Side-chain swaps in a minibinder against a bacterial DNA-binding protein

The target is a bacterial DNA-binding protein, or possibly one domain of it: MTTRIKPIRIPSDVSQLPLDYPFGNRVSESLEEYAKRQGMSIGAIKKRADRGQLPILQDGPGAPREVNLYALFLQARYQAERYVTMTLA

The starting minibinder, 65 residues long, is the first template: SSDDEDYILSLIKEKKTEKLFNLFIYAAFNMPESSKKGKKIIKKEAKKIQKDAKKEVKEVRKAFQ

This is the structural model for those sequences.
Amino acid sequence: MTTRIKPIRIPSDVSQLPLDYPFGNRVSESLEEYAKRQGMSIGAIKKRADRGQLPILQDGPGAPREVNLYALFLQARYQAERYVTMTLA
Amino acid sequence: SSDDEDYILSLIKEKKTEKLFNLFIYAAFNMPESSKKGKKIIKKEAKKIQKDAKKEVKEVRKAFQ
């Protein structure tokens, strides 16, 4: 399954995070942390980021890339709603 | 009547959306996306949830005929 990745802004205030958000107040994590969680090499994760297949936050050229956890949450929510809408519409 | 039916259908929609969300968030954080076996398991579970949703909706609509 290929995930479409759009630039997704994080909320400016953590109080705007949805109540069902599963990562507390954390909106990003390092590529290394994500790779460990996924059981993948850091090189594989970097390739996914380079190909636009993983949502990334970066504060400008040369800044460290981090995984956009808020975008992953929104993508999972969107997929769930799409599945239910297709079934119950 | 139809308002009660719509309310019950909305509860089913919400519950199944929550189940699917939990499945997809789990996959995003605990399964390699490149894993063929993992992708197959997620797809099977998602389809099972959809099938259950169809059954529950059908039963509710039948009850309100």

Nothing here has been tested at the bench; all structures and changes in binding are computed.

The first candidate makes two swaps in the binder's first helix, Ala27Thr and Phe29Trp, and computed binding hardly moves. Trp29 lies against target Phe23, Arg37 and Leu69 as the phenylalanine did, adding a hydrogen bond to target Glu29 and a backbone one to Gln38. Position 27 only grazes target Gln38 either way, and binder Ile25 loses touch with target Pro22. The new bonds bring no net gain, so the template stays.

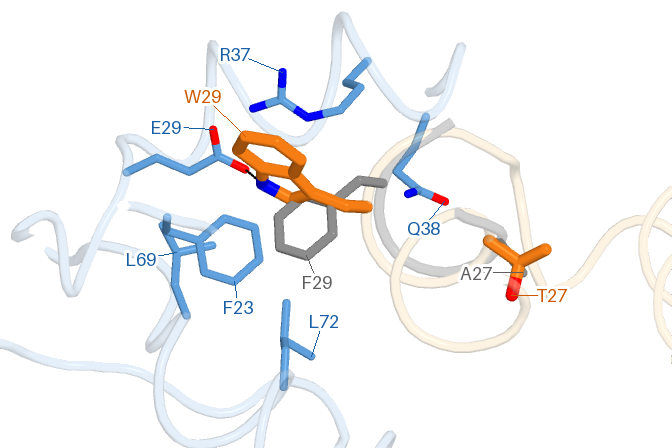
Phe29Trp and Ala27Thr near target Phe23, Glu29, Arg37, Gln38 and Leu69, with old side chains gray, new ones orange and target residues blue. Here and below, any dashes link polar atoms that lie close in one sampled model; a bond that most other predictions lack is treated as absent in the text.

Thr17Phe, earlier in the same helix, is predicted to be tolerated, with no real benefit. The threonine rests on target Ala80 and Glu81, and the ring extends that to Arg77 and Val84, while binder Gln50 settles against target Thr87. Covering more surface does not pay here, and the swap is dropped.

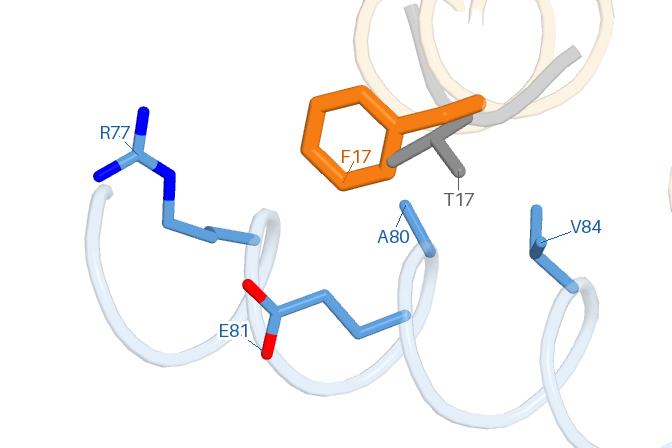
Thr17Phe beside target Arg77, Ala80, Glu81 and Val84.

Leu20Phe together with Ala46Pro, in the second helix, scores below the template. Binder Leu20 sits on target Ala80 and Tyr83, and Ala46 also meets Tyr83, but the candidate cannot be placed reliably on the target. Proline lacks the amide hydrogen a helix needs, which makes it the likelier culprit, though the pair does not prove that.

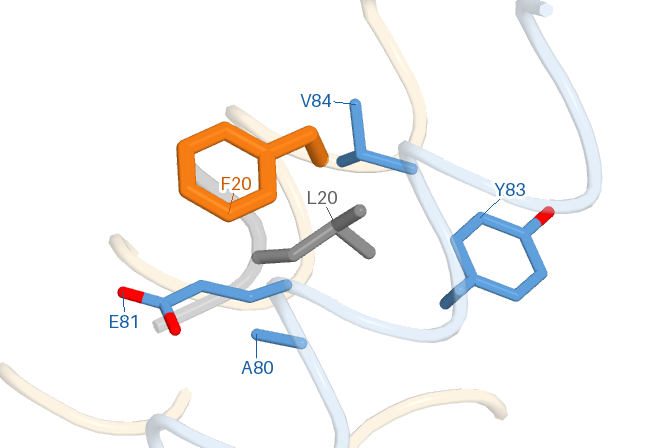
Leu20Phe among target Ala80, Glu81, Tyr83 and Val84.

With Phe24Val and Phe29Asp, predicted affinity is lower. In the template, Phe24 spans target Ala76, Gln79, Ala80 and Tyr83, while Phe29 covers the patch around target Phe23. No dependable binding mode emerges for the candidate. Trading two large rings for a short branched side chain and a charged one probably gives up too much buried nonpolar surface.

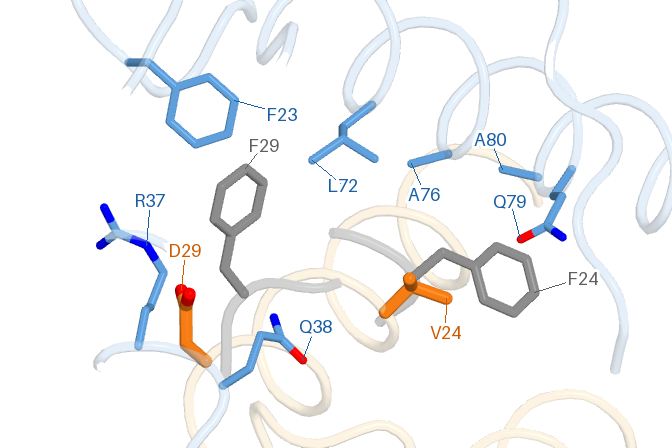
Phe29Asp and Phe24Val, overlaid on the template's pose, with target Phe23, Arg37, Ala76, Gln79 and Ala80.

Thr17Gln on its own is predicted to be damaging. The threonine touched target Ala80 and Glu81, but the new complex is too uncertain to show what the glutamine does. Since phenylalanine is tolerated here, size is an unlikely cause; a long polar side chain may simply suit this spot poorly.

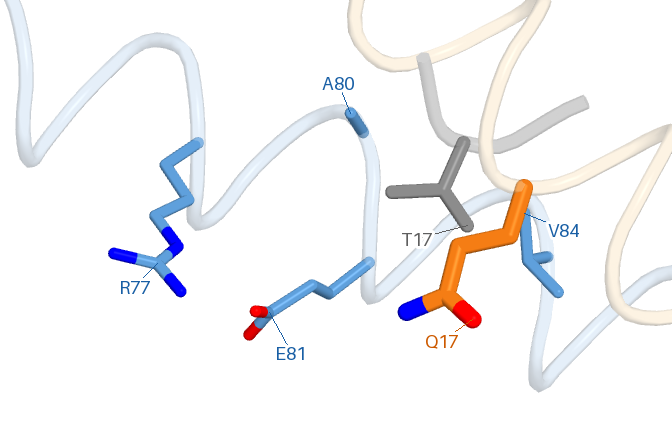
Thr17Gln next to target Arg77, Ala80, Glu81 and Val84.

Pairing Phe24Val with Arg61Tyr sends computed binding down. Binder Arg61, late in the second helix, only brushes target Leu88, and the candidate has no trustworthy placement. Both candidates carrying Val24 have now lost ground, which suggests that valine is too short to replace the ring, although each had a second swap.

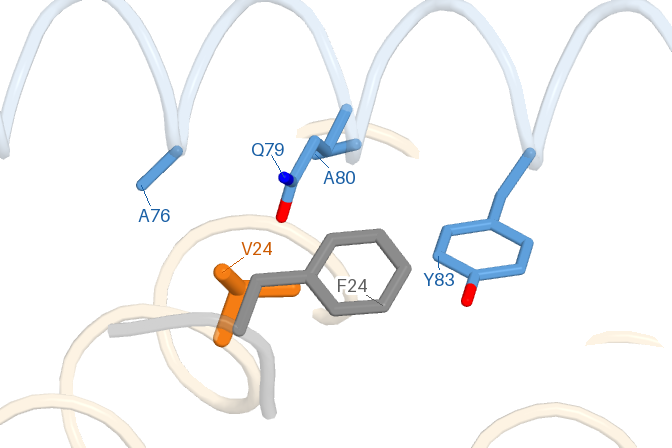
Phe24Val facing target Ala76, Gln79, Ala80 and Tyr83.

The Phe29Tyr candidate is predicted to bind far more tightly. The ring keeps its place against target Phe23, Arg37 and Leu69, now also touches and hydrogen bonds to target Glu29, and gains a backbone hydrogen bond to Gln38. Tyrosine plausibly suits a site that is nonpolar in the middle and charged at the rim. Tryptophan made similar bonds without a gain, so the exact fit of the ring probably matters as well. This candidate becomes the template.

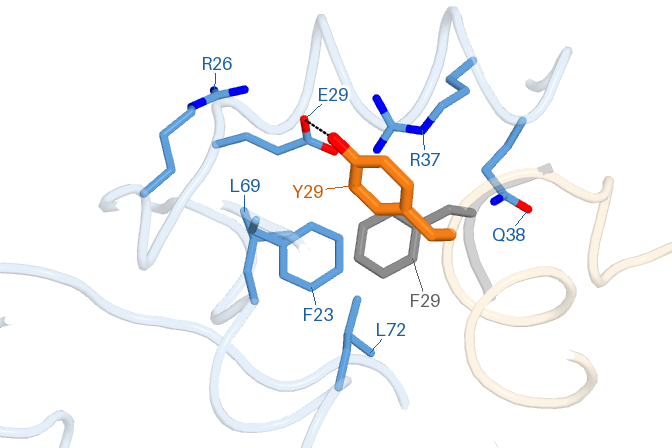
Phe29Tyr with target Phe23, Glu29, Arg37, Gln38 and Leu69.

Next come Tyr29Glu and Gln50Val, and predicted affinity is much lower. The model cannot settle on a complex, so only the old contacts offer clues. Glutamate removes the ring and would bring a negative charge near target Glu29. Binder Gln50, in the second helix, leans on target Tyr83 and Thr87 and hydrogen bonds to the latter, which a valine side chain cannot do. Either swap could contribute.

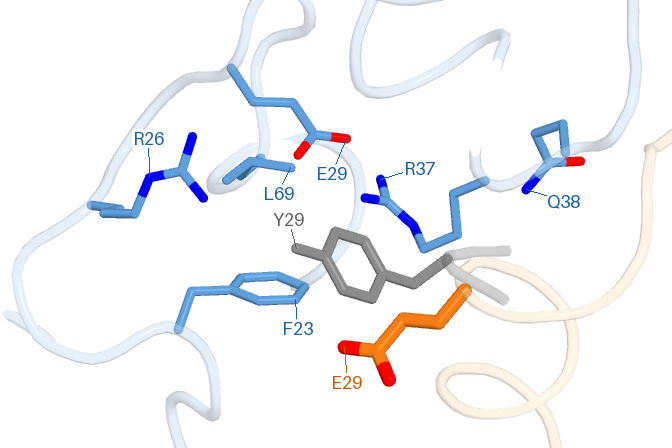
Tyr29Glu, overlaid on the template's pose, near target Phe23, Glu29, Arg37 and Leu69.

Ala46Lys with Ala53Met, both in the second helix, is predicted to be advantageous. Ala53 scarcely reached target Thr87 and Leu88, whereas methionine lies against both and Val84 too. Lys46 touches target Tyr83 as the alanine did, and binder Phe24 loses its contact with that ring. A flexible nonpolar side chain filling a gap at 53 is an appealing explanation, but the swaps are not separated. Both go into the template.

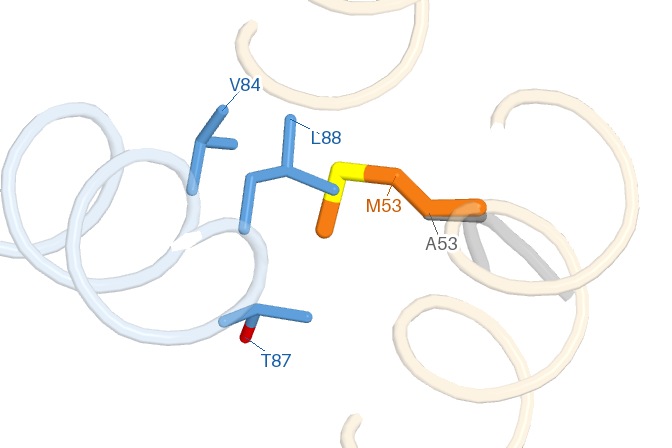
Ala53Met beside target Val84, Thr87 and Leu88.

When Tyr29Gly is combined with Met31Gln, computed binding goes down sharply. In the current template Tyr29 also hydrogen bonds to target Arg37, through both side chain and backbone, and of all its contacts glycine retains only that backbone bond. Binder Ile25 picks up target Phe23, evidently not enough to compensate. Loop position 31 just skims target Gln38 before and after, so the missing ring is the probable cause, perhaps along with glycine's tendency to loosen helices.

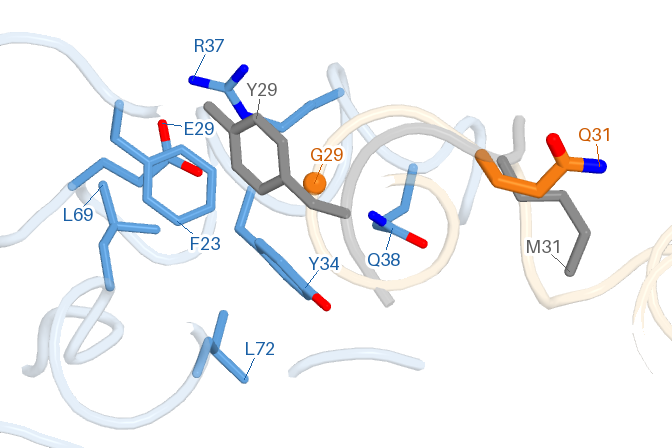
Tyr29Gly and Met31Gln near target Phe23, Glu29, Arg37, Gln38 and Leu69.

A candidate carrying Leu20Phe and Glu33Gln scores above the template. In the binder's loop, Glu33 hardly met target Gln38. The neutral Gln33 rests on Gln38 and Met40 and hydrogen bonds to Gln38 by its side chain as well as backbone to backbone. Phe20 keeps target Ala80 and Tyr83 and adds Val84. Elsewhere, binder Phe21 reaches target Pro22, Phe24 regains Tyr83 and Lys46 hydrogen bonds to it, while binder Thr17 lets go of target Glu81. The gain could come from either site, and both swaps are carried forward. It also strengthens the suspicion that proline was the problem when Phe20 first appeared.

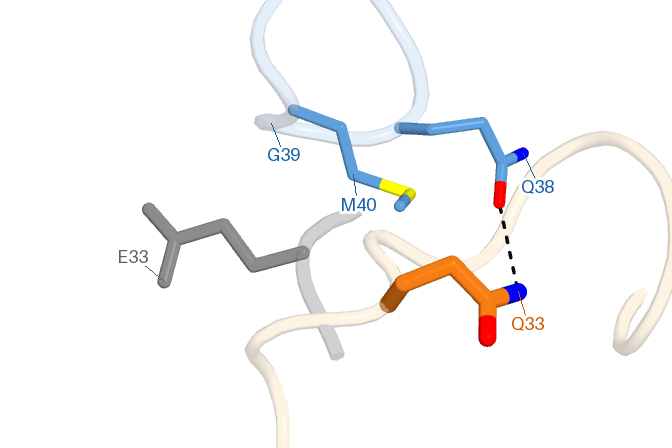
Glu33Gln alongside target Gln38, Gly39 and Met40.

With Tyr29Phe and Gln33Leu, the binder is predicted to bind more weakly. Phe29 still covers target Phe23, Arg37 and Leu69, but the hydrogen bonds to target Glu29 and Arg37 disappear. Leu33 makes only glancing contact with target Gln38 and leaves Met40. Binder Thr17 recovers target Glu81, yet the polar contacts lost at the two sites seem to count for more.

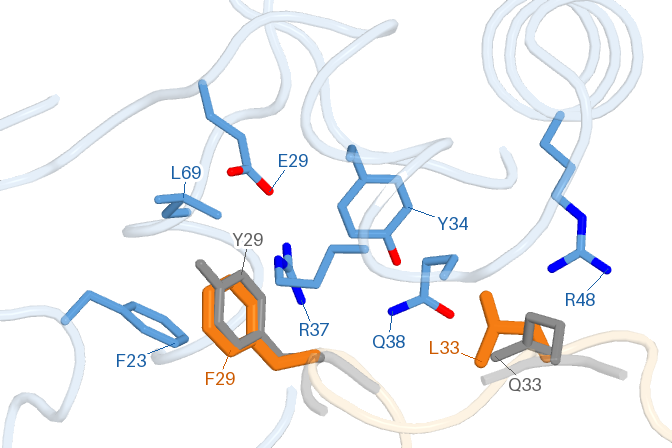
Tyr29Phe and Gln33Leu with target Phe23, Glu29, Arg37, Gln38 and Leu69.

Gln33Leu paired with Gln50Trp also lowers predicted affinity. This time Leu33 lies against target Gln38, Met40 and Arg48 and holds a backbone hydrogen bond to Gln38, but the side-chain bond is gone. Trp50 still touches and hydrogen bonds to target Thr87 while giving up Tyr83, and binder Thr17 again meets target Glu81. Nonpolar contact may be a poor substitute for the amide at 33, though the bulky tryptophan could equally be responsible.

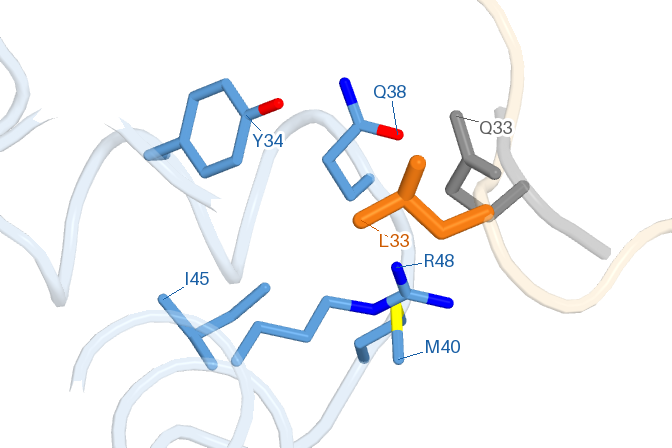
Gln33Leu near target Tyr34, Gln38, Met40 and Arg48.

The second-helix pair Gln50Val and Met53Tyr is predicted to be damaging. The original residues together covered target Tyr83, Val84, Thr87 and Leu88, but their replacements reach only Leu88, and the hydrogen bond to Thr87 is lost. The first helix is affected too: binder Lys13 loses target Leu88, Phe21 and Ile25 lose target Pro22, and Thr17 gains target Glu81 and Val84. Binder Glu18 also ends up near the like-charged target Asp20. Such scattered changes suggest that the whole binder sits a little differently.

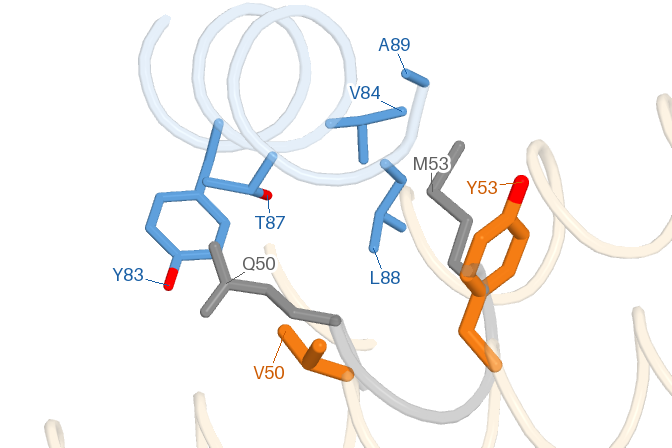
Met53Tyr and Gln50Val facing target Tyr83, Val84, Thr87 and Leu88.

Tyr29Lys alone scores far below the template. Lysine touches target Phe23, hydrogen bonds to the backbone of Pro22 and keeps its own backbone bond to Arg37, but no longer lies against target Glu29, Arg37 or Leu69. The salt bridge one might expect with target Glu29 does not appear. This single swap is the cleanest sign that the site prefers a broad ring to a slender charged chain.

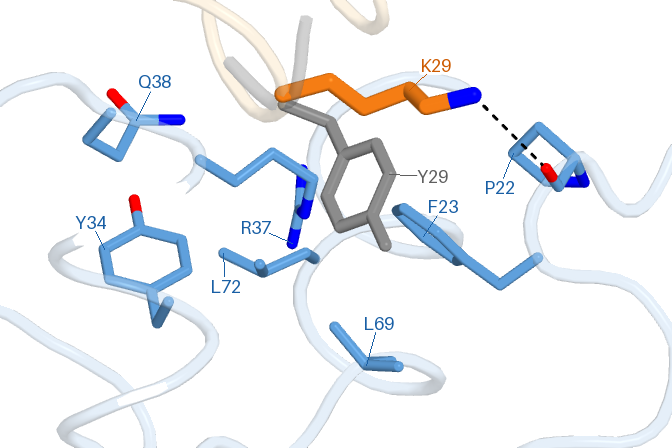
Tyr29Lys among target Pro22, Phe23, Arg37, Gln38 and Leu69.

Phe24Met leaves computed binding about level, and the template is unchanged. Methionine holds on to target Ala76, Gln79 and Tyr83 while missing Ala80, so a long nonpolar side chain seems able to stand in for the ring. Binder Tyr29 also loses its contact and hydrogen bond with target Glu29 at no evident cost, another hint that this bond alone does not explain tyrosine's value.

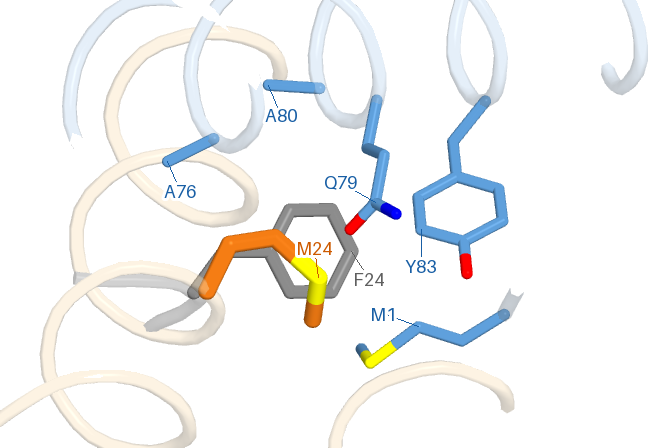
Phe24Met beside target Ala76, Gln79, Ala80 and Tyr83.

Phe21Gln, in the first helix, is predicted to be tolerated but offers no advantage and is not kept. The ring lay on target Pro22, Phe73, Ala76 and Arg77. Glutamine retains Phe73 and Arg77 and adds a hydrogen bond to target Asp20, while binder Ile25 gains contact with Phe73. These additions may offset the lost nonpolar surface.

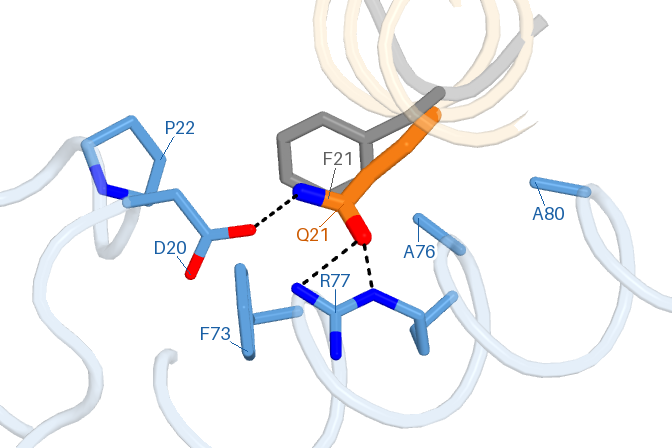
Phe21Gln with target Asp20, Pro22, Phe73, Ala76 and Arg77.

The best design overall carries Leu20Phe, Phe29Tyr, Glu33Gln, Ala46Lys and Ala53Met. Its predicted affinity is far higher than the starting binder's, and its interface is modelled with confidence.

Its sequence is: SSDDEDYILSLIKEKKTEKFFNLFIYAAYNMPQSSKKGKKIIKKEKKKIQKDMKKEVKEVRKAFQ

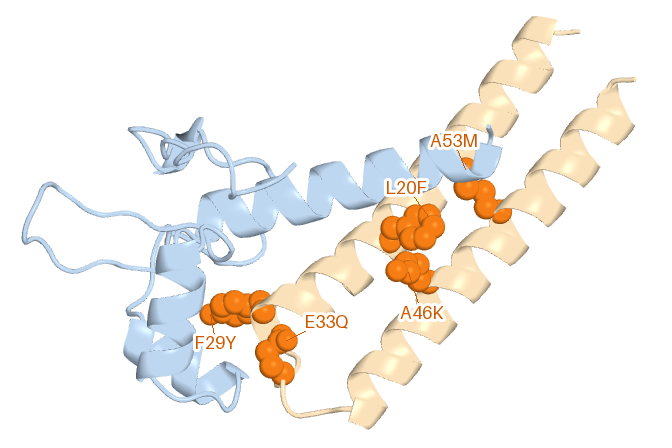
The whole final complex, with the target pale blue, the binder pale orange and the side chains that differ from the start as orange spheres.

Above all, the predictions favor tyrosine at binder position 29, with its ring against target Phe23, Arg37 and Leu69 and polar partners within reach. Phenylalanine does less well, the tryptophan candidate only matches the phenylalanine one, and every candidate with glycine or a charged residue there loses ground. In the nearby loop they favor Gln33, hydrogen bonded to target Gln38, although its benefit is seen only together with Phe20.

Along the target helix from Phe73 to Leu88, the predictions favor sizeable nonpolar side chains on the binder: phenylalanine at 20, phenylalanine or methionine at 24, and methionine at 53, which arrived together with Lys46. Binder Lys46 and Gln50 supply hydrogen bonds to target Tyr83 and Thr87, respectively. There is some freedom at binder position 21, which accepts glutamine, and at 17, which accepts phenylalanine but does worse with glutamine. On the weaker evidence of paired swaps, the predictions also argue against valine at 24 or 50, leucine at 33, tryptophan at 50, tyrosine at 53 and proline at 46 within the second helix.